# Editing a minibinder against a DinB-like protein

The starting design is a 76-residue minibinder that lays its first and third helices, and the loop after helix 1, against a DinB-like domain-containing protein from Bacillaceae.

Target sequence: MDQRTILLRQMAANHNEPNWFVPIERALDELTPEQANEKNGISNSIWEIVNHLIFWNERYLSRFKGNPTSKKIESNDVTFHSENNQDWEKAKTQLYRVLTEWVSAVKDAEDDVFERSAHEDRHDPWYSVLANINIHNAYHIGQIVEIRKNNGNWNPKNGVH

Starting binder: SRREAIQKVQKAAENAIFKYFEGDDDDGGEGDDELIAAMEELAAQIEELLEDESNGALIALLAILRNALENLRSSQ

Predicted starting complex, target first:
Amino acid sequence: MDQRTILLRQMAANHNEPNWFVPIERALDELTPEQANEKNGISNSIWEIVNHLIFWNERYLSRFKGNPTSKKIESNDVTFHSENNQDWEKAKTQLYRVLTEWVSAVKDAEDDVFERSAHEDRHDPWYSVLANINIHNAYHIGQIVEIRKNNGNWNPKNGVH
Amino acid sequence: SRREAIQKVQKAAENAIFKYFEGDDDDGGEGDDELIAAMEELAAQIEELLEDESNGALIALLAILRNALENLRSSQ
Repeated sequence: MDQRTILLRQMAANHNEPNWFVPIERALDELTPEQANEKNGISNSIWEIVNHLIFWNERYLSRFKGNPTSKKIESNDVTFHSENNQDWEKAKTQLYRVLTEWVSAVKDAEDDVFERSAHEDRHDPWYSVLANINIHNAYHIGQIVEIRKNNGNWNPKNGVH
Repeated sequence: SRREAIQKVQKAAENAIFKYFEGDDDDGGEGDDELIAAMEELAAQIEELLEDESNGALIALLAILRNALENLRSSQ
């Protein structure tokens, strides 16, 4: 199995194909805007985590397609607060769209892209960066499921056994 | 508590990962050395927490930190 196929299987597992862990579509299933916006102590809300996922996936998808941004981001914390994210259903749609676009971009990429550096100033091959993006998505999906369990709104039928 | 230790490590690891992807890279490598040291420290803390009890989120963070460390060290 080559790097592309492995990465695509990870992307599908994160998005909408249940595997060893819960994909984002199941993690967000039946979640209301009020539940998504709920905060408990110092933890981010699920809505803030979704904003963070949209930010990172869009930023690196653009870079993968040859359109890197030069816009500096001052801290990780600002990525959790999107001012354009006024509607929970639109936030979910935006996240699912970028994950679908990732699959298309990786399918369409030439084979040698995965060995090229994602950054000009260091050796950071795309196969490794994409693996990290996939693991980072899975990490936050697991975080979302844990928040729902702690808040009493997790449906166990959406879990994996 | 263990829960508080996990939350602190998670926040610190997320900040280190942010610096890896988005930090200013051009201090002639000195910024990378500090980031490498911070990531090594965080990985060690996660490994200690995992010795007591398995945790899927910590395992995922450890994998990200190890991948980033490999790439940063290869760039030097």

Binder residues F18, F21 and E22 gather around target W56. Along helix 3, binder A57, A60 and L61 rest on target Y139, while N67, N71 and S75 make hydrogen bonds farther along. All structures here are predicted, and every verdict on binding is computed from them rather than measured.

## Round 1: I to L at position 64

Binder I64, in helix 3, lies against target I135 and H136. Can moving one methyl group matter?

Prediction: The design is expected to bind far more tightly and becomes the current lead. L64 keeps both contacts and adds target N132, while binder E14 and Y20 gain hydrogen bonds. Leucine branches farther from the backbone, which probably suits this surface and the helix better.

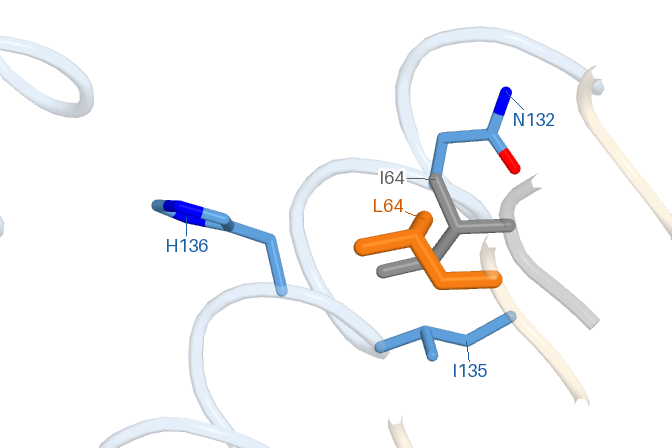
I to L at position 64 beside target N132, I135 and H136, with the old side chain gray, the new one orange and target residues blue. In every panel, a dashed line is a polar contact in that particular model; the discussion ignores those that don't recur across predictions.

## Round 2: E to A at position 22, D to S at position 25

In the binder's loop, E22 touches target W56 and pairs with R59, while D25 pairs with target K72. What happens without these two charges?

Prediction: The pair of edits is expected to hurt and is dropped. A22 only grazes target W56, and S25 finds no stable partner. The lost salt bridges are a likely cause, though their shares cannot be separated.

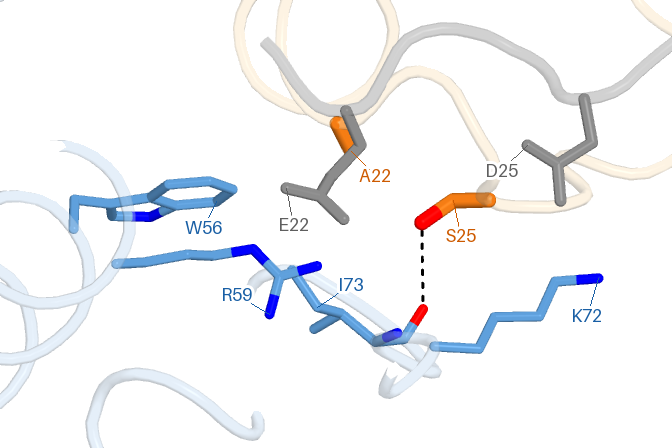
E to A at position 22 and D to S at position 25, near target W56, R59 and K72.

## Round 3: E to M at position 14, A to I at position 60

Binder E14, in helix 1, hydrogen-bonds to target Y139 and Q143 and lies against H140. Binder A60 meets the same tyrosine from helix 3. How do greasier side chains fare?

Prediction: Binding is predicted to weaken, so the lead stands. M14 touches target H136, Y139 and H140 without the hydrogen bonds, and I60 adds target A138. Either edit could be responsible, and extra contacts alone do not ensure a better fit.

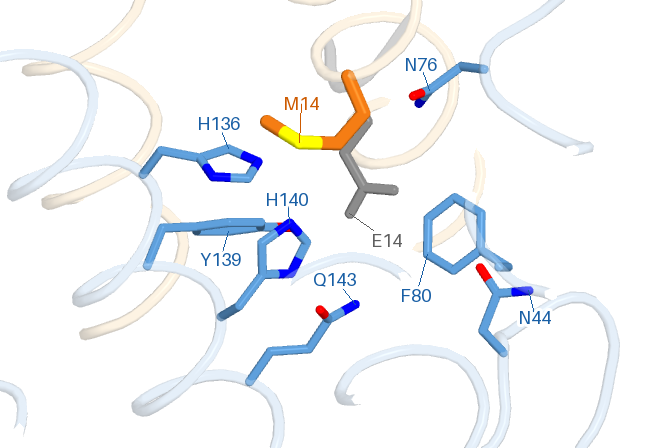
E to M at position 14, near target H136, Y139, H140 and Q143.

## Round 4: S to N at position 75

In the current lead, binder S75, at the end of helix 3, has no lasting hold on the target. What does an amide change?

Prediction: The edit is expected to help and is carried forward. N75 hydrogen-bonds to the backbone of target H123, plausibly because its longer side chain spans the gap more reliably.

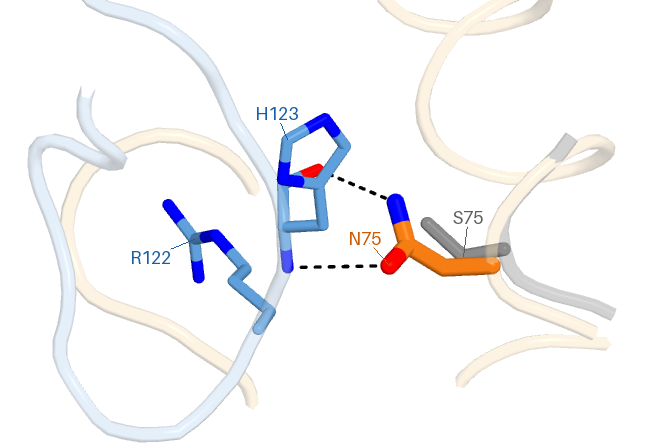
S to N at position 75, beside target R122 and H123.

## Round 5: L to I at position 61

Binder L61, in helix 3, rests on target Y139. Will its isomer do the same job?

Prediction: This design is predicted to bind more weakly and is set aside. I61 still touches target Y139, so the contacts leave the loss unexplained. Isoleucine's lower preference for helices may contribute.

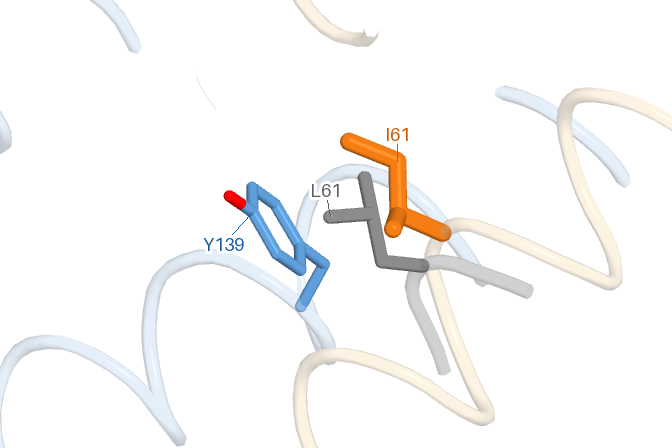
L to I at position 61, beside target Y139.

## Round 6: E to Y at position 14

Binder E14 still sits against target Y139, H140 and Q143. How does an aromatic ring fare among them?

Prediction: It is expected to hurt badly, and E14 stays. The binder can no longer be placed on the target with confidence, so no new contacts can be read. The ring may be too bulky.

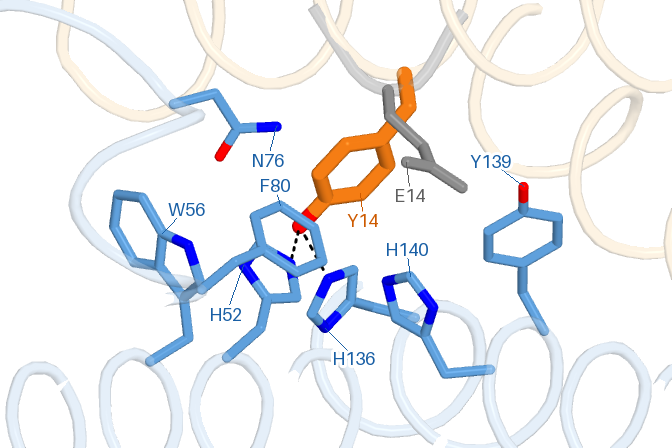
E to Y at position 14, near target N76, F80, Y139 and H140.

## Round 7: N to M at position 55

Binder N55, in the loop before helix 3, makes no consistent target contact. What follows from a longer, nonpolar residue?

Prediction: Weaker binding is predicted, and the edit is discarded. M55 finds no partner either, so contacts offer no explanation. Asparagine may better support the binder's own turn.

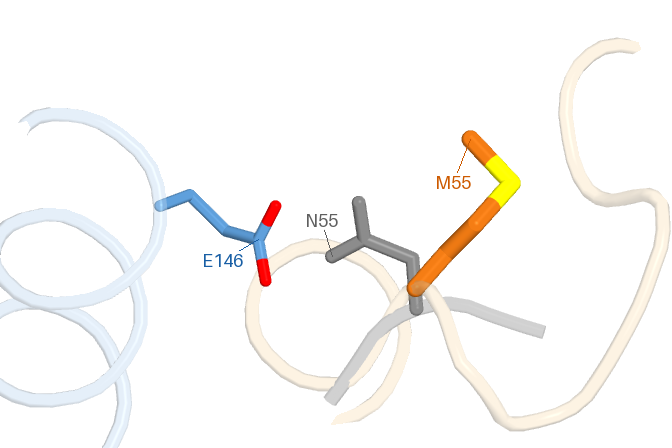
N to M at position 55, near target E146.

## Round 8: R to L at position 3

Binder R3, early in helix 1, just brushes target N150. Does its charge matter?

Prediction: Binding is expected to stay about the same, and the lead keeps R3. L3 is equally distant, and binder Q7 loses a hydrogen bond to target S43. This edge seems to contribute little.

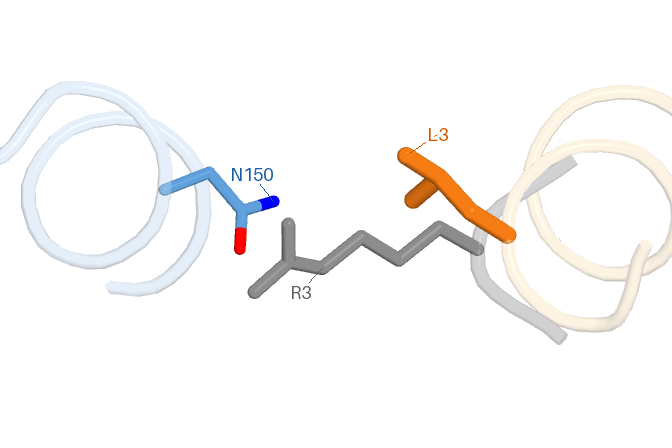
R to L at position 3, near target N150.

## Round 9: A to E at position 60, L to D at position 64

Binder A60 touches target Y139, and L64 covers target N132, I135 and H136. What do two acids do on this face of helix 3?

Prediction: The design is predicted to bind far more weakly and is dropped. No reliable bound arrangement emerges. Burying charges against a largely nonpolar patch is probably costly, though neither edit is tested alone.

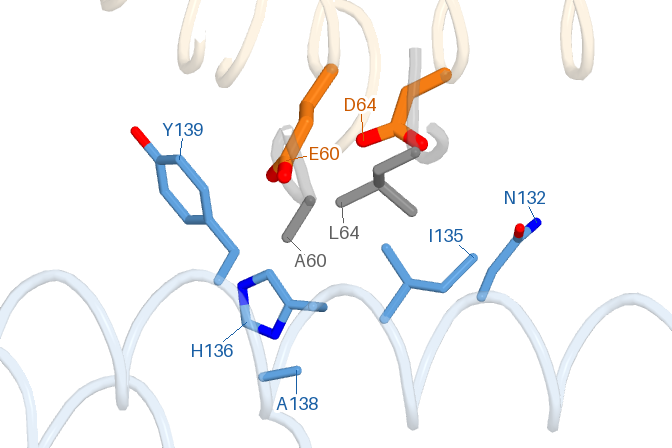
A to E at position 60 and L to D at position 64, near target N132, I135, H136 and Y139.

## Round 10: L to A at position 64

Binder L64 spans target N132, I135 and H136. Is a small, helix-friendly residue enough?

Prediction: The edit is expected to hurt greatly, so leucine remains. A64 reaches only target I135 and probably leaves a hollow, for which new contacts from binder F21 and N67 to target N132 do not compensate.

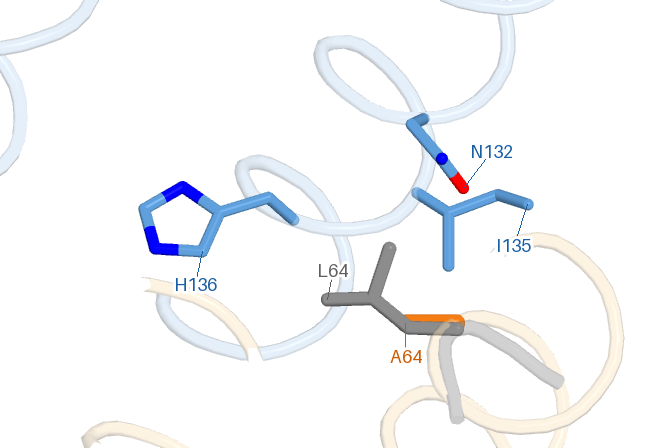
L to A at position 64, beside target N132, I135 and H136.

## Round 11: L to V at position 64

Valine is one carbon smaller than the binder's leucine. Can it cover target N132, I135 and H136?

Prediction: Much weaker binding is predicted, leaving the lead unchanged. V64 touches only target I135. It is short and, like the original isoleucine, branches next to the backbone, apparently a poor shape here.

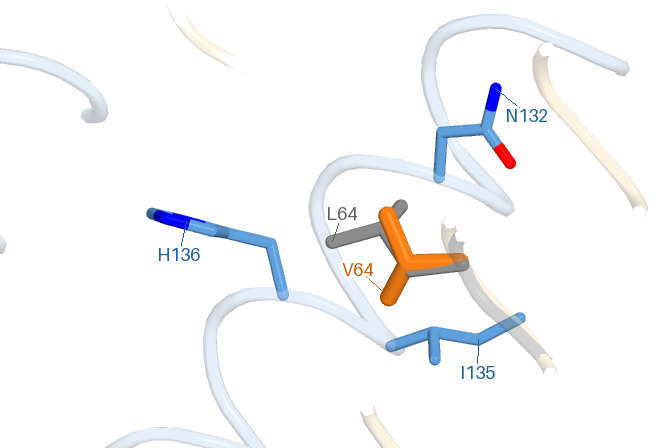
L to V at position 64, beside target N132, I135 and H136.

## Round 12: N to L at position 67

Binder N67, in helix 3, hydrogen-bonds to target N132. What if a nonpolar residue of similar size replaces it?

Prediction: Little change in binding is expected, and N67 stays. L67 settles against target A131 and N132, so the added packing may roughly repay the lost hydrogen bond.

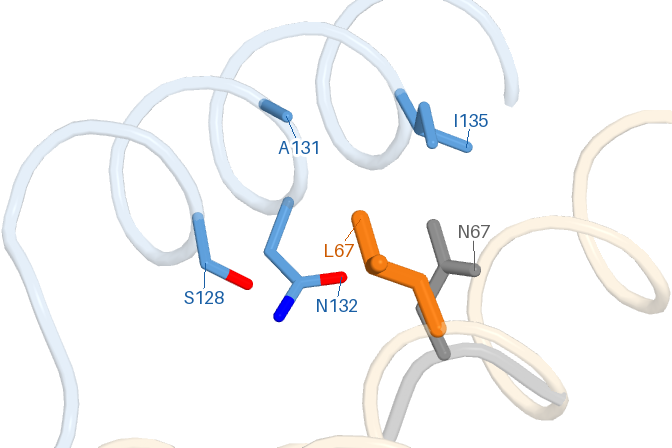
N to L at position 67, near target A131 and N132.

## Round 13: N to T at position 71

One helical turn along, binder N71 hydrogen-bonds to target D124 and S128. How does the shorter threonine compare?

Prediction: The design is predicted to bind more tightly and takes the lead. T71 rests against target D124 without either bond, and binder Y20 gains contact with target R122. A snug fit may outweigh hydrogen bonds that water could also supply.

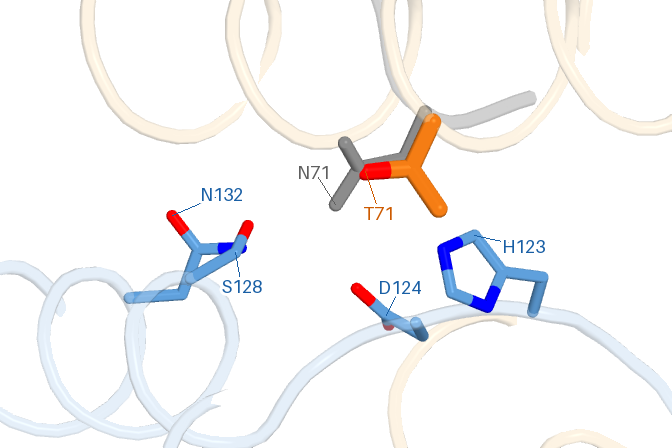
N to T at position 71, near target D124 and S128.

## Round 14: N to D at position 75

Binder N75 lies against target H123 and bonds to its backbone. Can an acid of the same shape substitute?

Prediction: The swap is expected to hurt and is not kept. D75 hardly reaches target R122 and H123. Aspartate lacks the amide's hydrogen-bond donor, which may be what the target backbone needs.

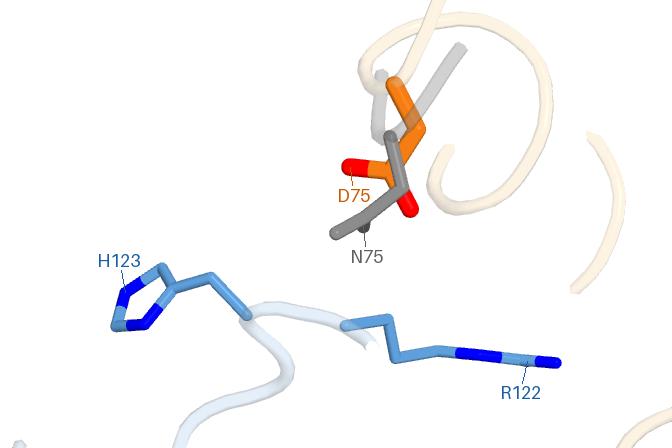
N to D at position 75, beside target R122 and H123.

## Round 15: Y to F at position 20

Binder Y20, late in helix 1, leans on target R122, makes a backbone hydrogen bond with it, and also bonds to target D124 and N132. What is its hydroxyl worth?

Prediction: Removing it is expected to help, and F20 joins the lead. Both interactions with target R122 survive, while the other two bonds go. Perhaps they never repaid the cost of stripping water from the hydroxyl.

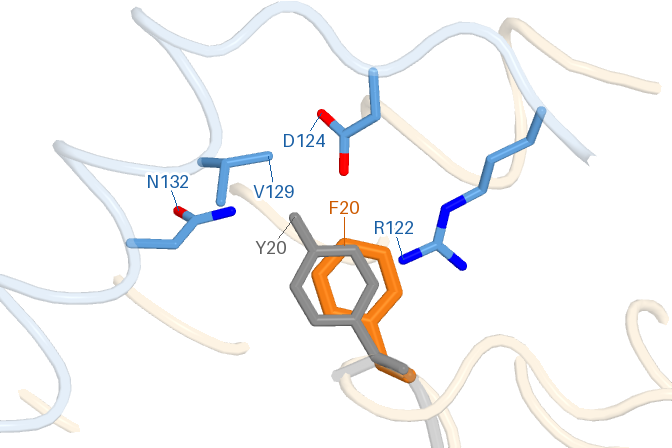
Y to F at position 20, near target R122, D124 and N132.

## Round 16: E to N at position 14

Binder E14 bonds to target Y139 and Q143 and touches H140. What does a shorter, neutral residue do?

Prediction: Predicted binding is essentially unchanged, so the lead stands. N14 touches target F80 instead. Binder K11 loses its salt bridge to target D77, while binder Q7 gains bonds to the backbone of target N40 and I42. Glutamate's bonds appear dispensable.

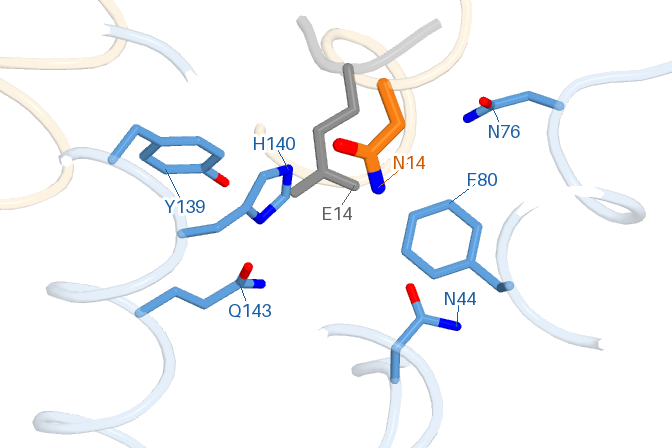
E to N at position 14, near target F80, Y139, H140 and Q143.

## Round 17: L to Y at position 64

Binder L64 remains against target N132, I135 and H136. What about a larger side chain?

Prediction: A large loss of binding is predicted, and the edit is dropped. Y64 touches the same three residues, but binder F20 and T71 lose their packing on target R122 and D124. The ring may push its neighbours out of position.

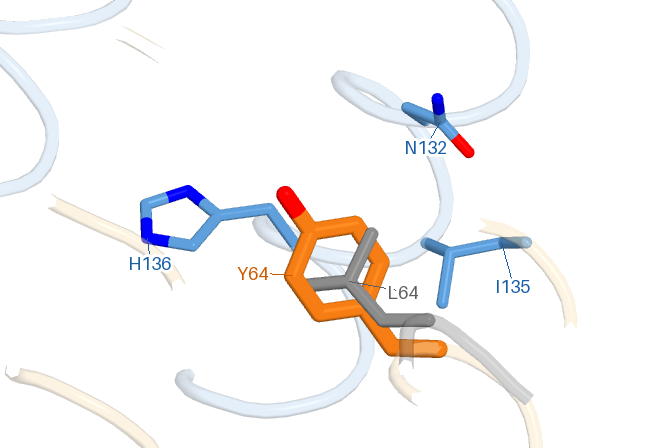
L to Y at position 64, beside target N132, I135 and H136.

## Round 18: L to M at position 64

Methionine is close to the binder's leucine in size, but flexible. How does it sit on target N132, I135 and H136?

Prediction: It is expected to hurt severely, so L64 is retained. M64 trades target N132 for Y139, suggesting that this site needs leucine's forked shape as well as its volume.

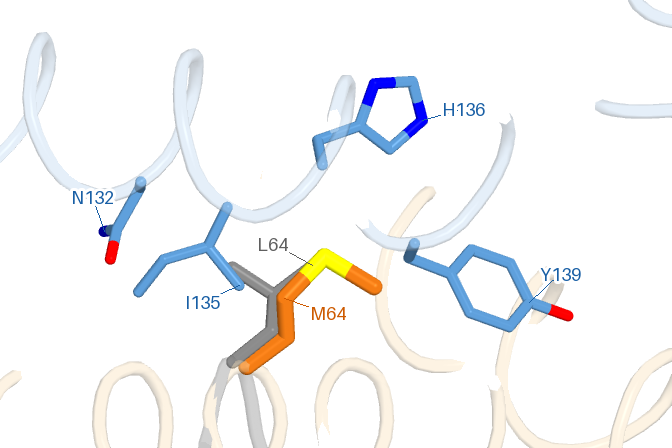
L to M at position 64, near target N132, I135, H136 and Y139.

## Round 19: E to D at position 14, G to P at position 23

Binder E14 engages target Y139, H140 and Q143, while G23, in the loop, has no regular partner. What comes of a shorter acid and a stiffer loop?

Prediction: Together the edits are expected to help, and both are kept. D14 only skims the target, P23 nestles against target H119 and R122, and binder Q10 gains a bond to target Y139. Proline may steady the loop, but neither edit can be credited alone.

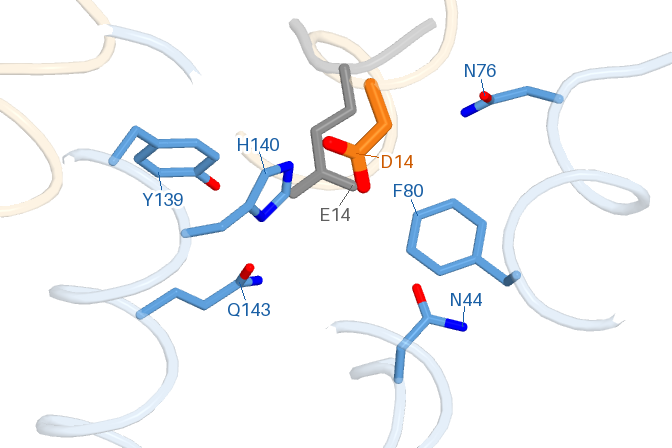
E to D at position 14, near target N76, F80, Y139, H140 and Q143.

## What this target wants

The best design is the lead from round 19, carrying D14, F20, P23, L64, T71 and N75. It is predicted to bind far more tightly than the start, with a confidently modelled interface.

Final binder: SRREAIQKVQKAADNAIFKFFEPDDDDGGEGDDELIAAMEELAAQIEELLEDESNGALIALLALLRNALETLRSNQ

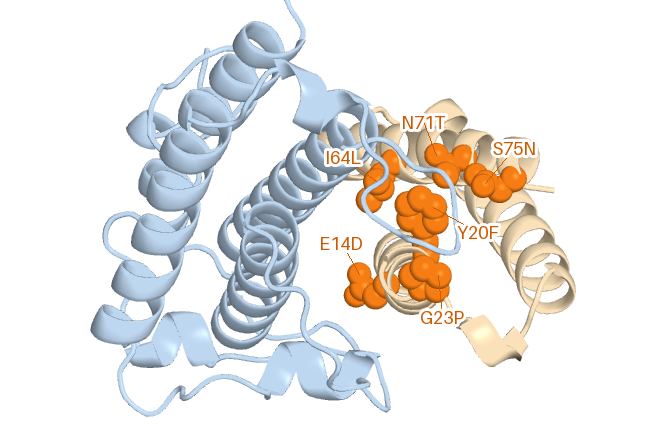
The final complex, with the target pale blue, the binder pale orange and side chains that differ from the start as orange spheres.

Above all, the predictions favor leucine at binder position 64, against target N132 and H136. Nearby, they favor A60 and L61 on target Y139. Binder F18 and F21 supply aromatic packing around target W56, though neither is varied.

Along the target loop from H119 to D124, the predictions favor close-fitting, uncharged binder residues: phenylalanine at 20, threonine at 71 and asparagine at 75. Proline at 23 is favored together with aspartate at 14, where asparagine is also tolerated. Binder positions 3 and 67 accept leucine with little predicted effect.

The predictions argue against smaller, bulkier or differently branched residues at binder position 64, acids at 60 and 64 together, tyrosine at 14, methionine at 55, isoleucine at 61, aspartate at 75, and removing the loop acids at 22 and 25 together.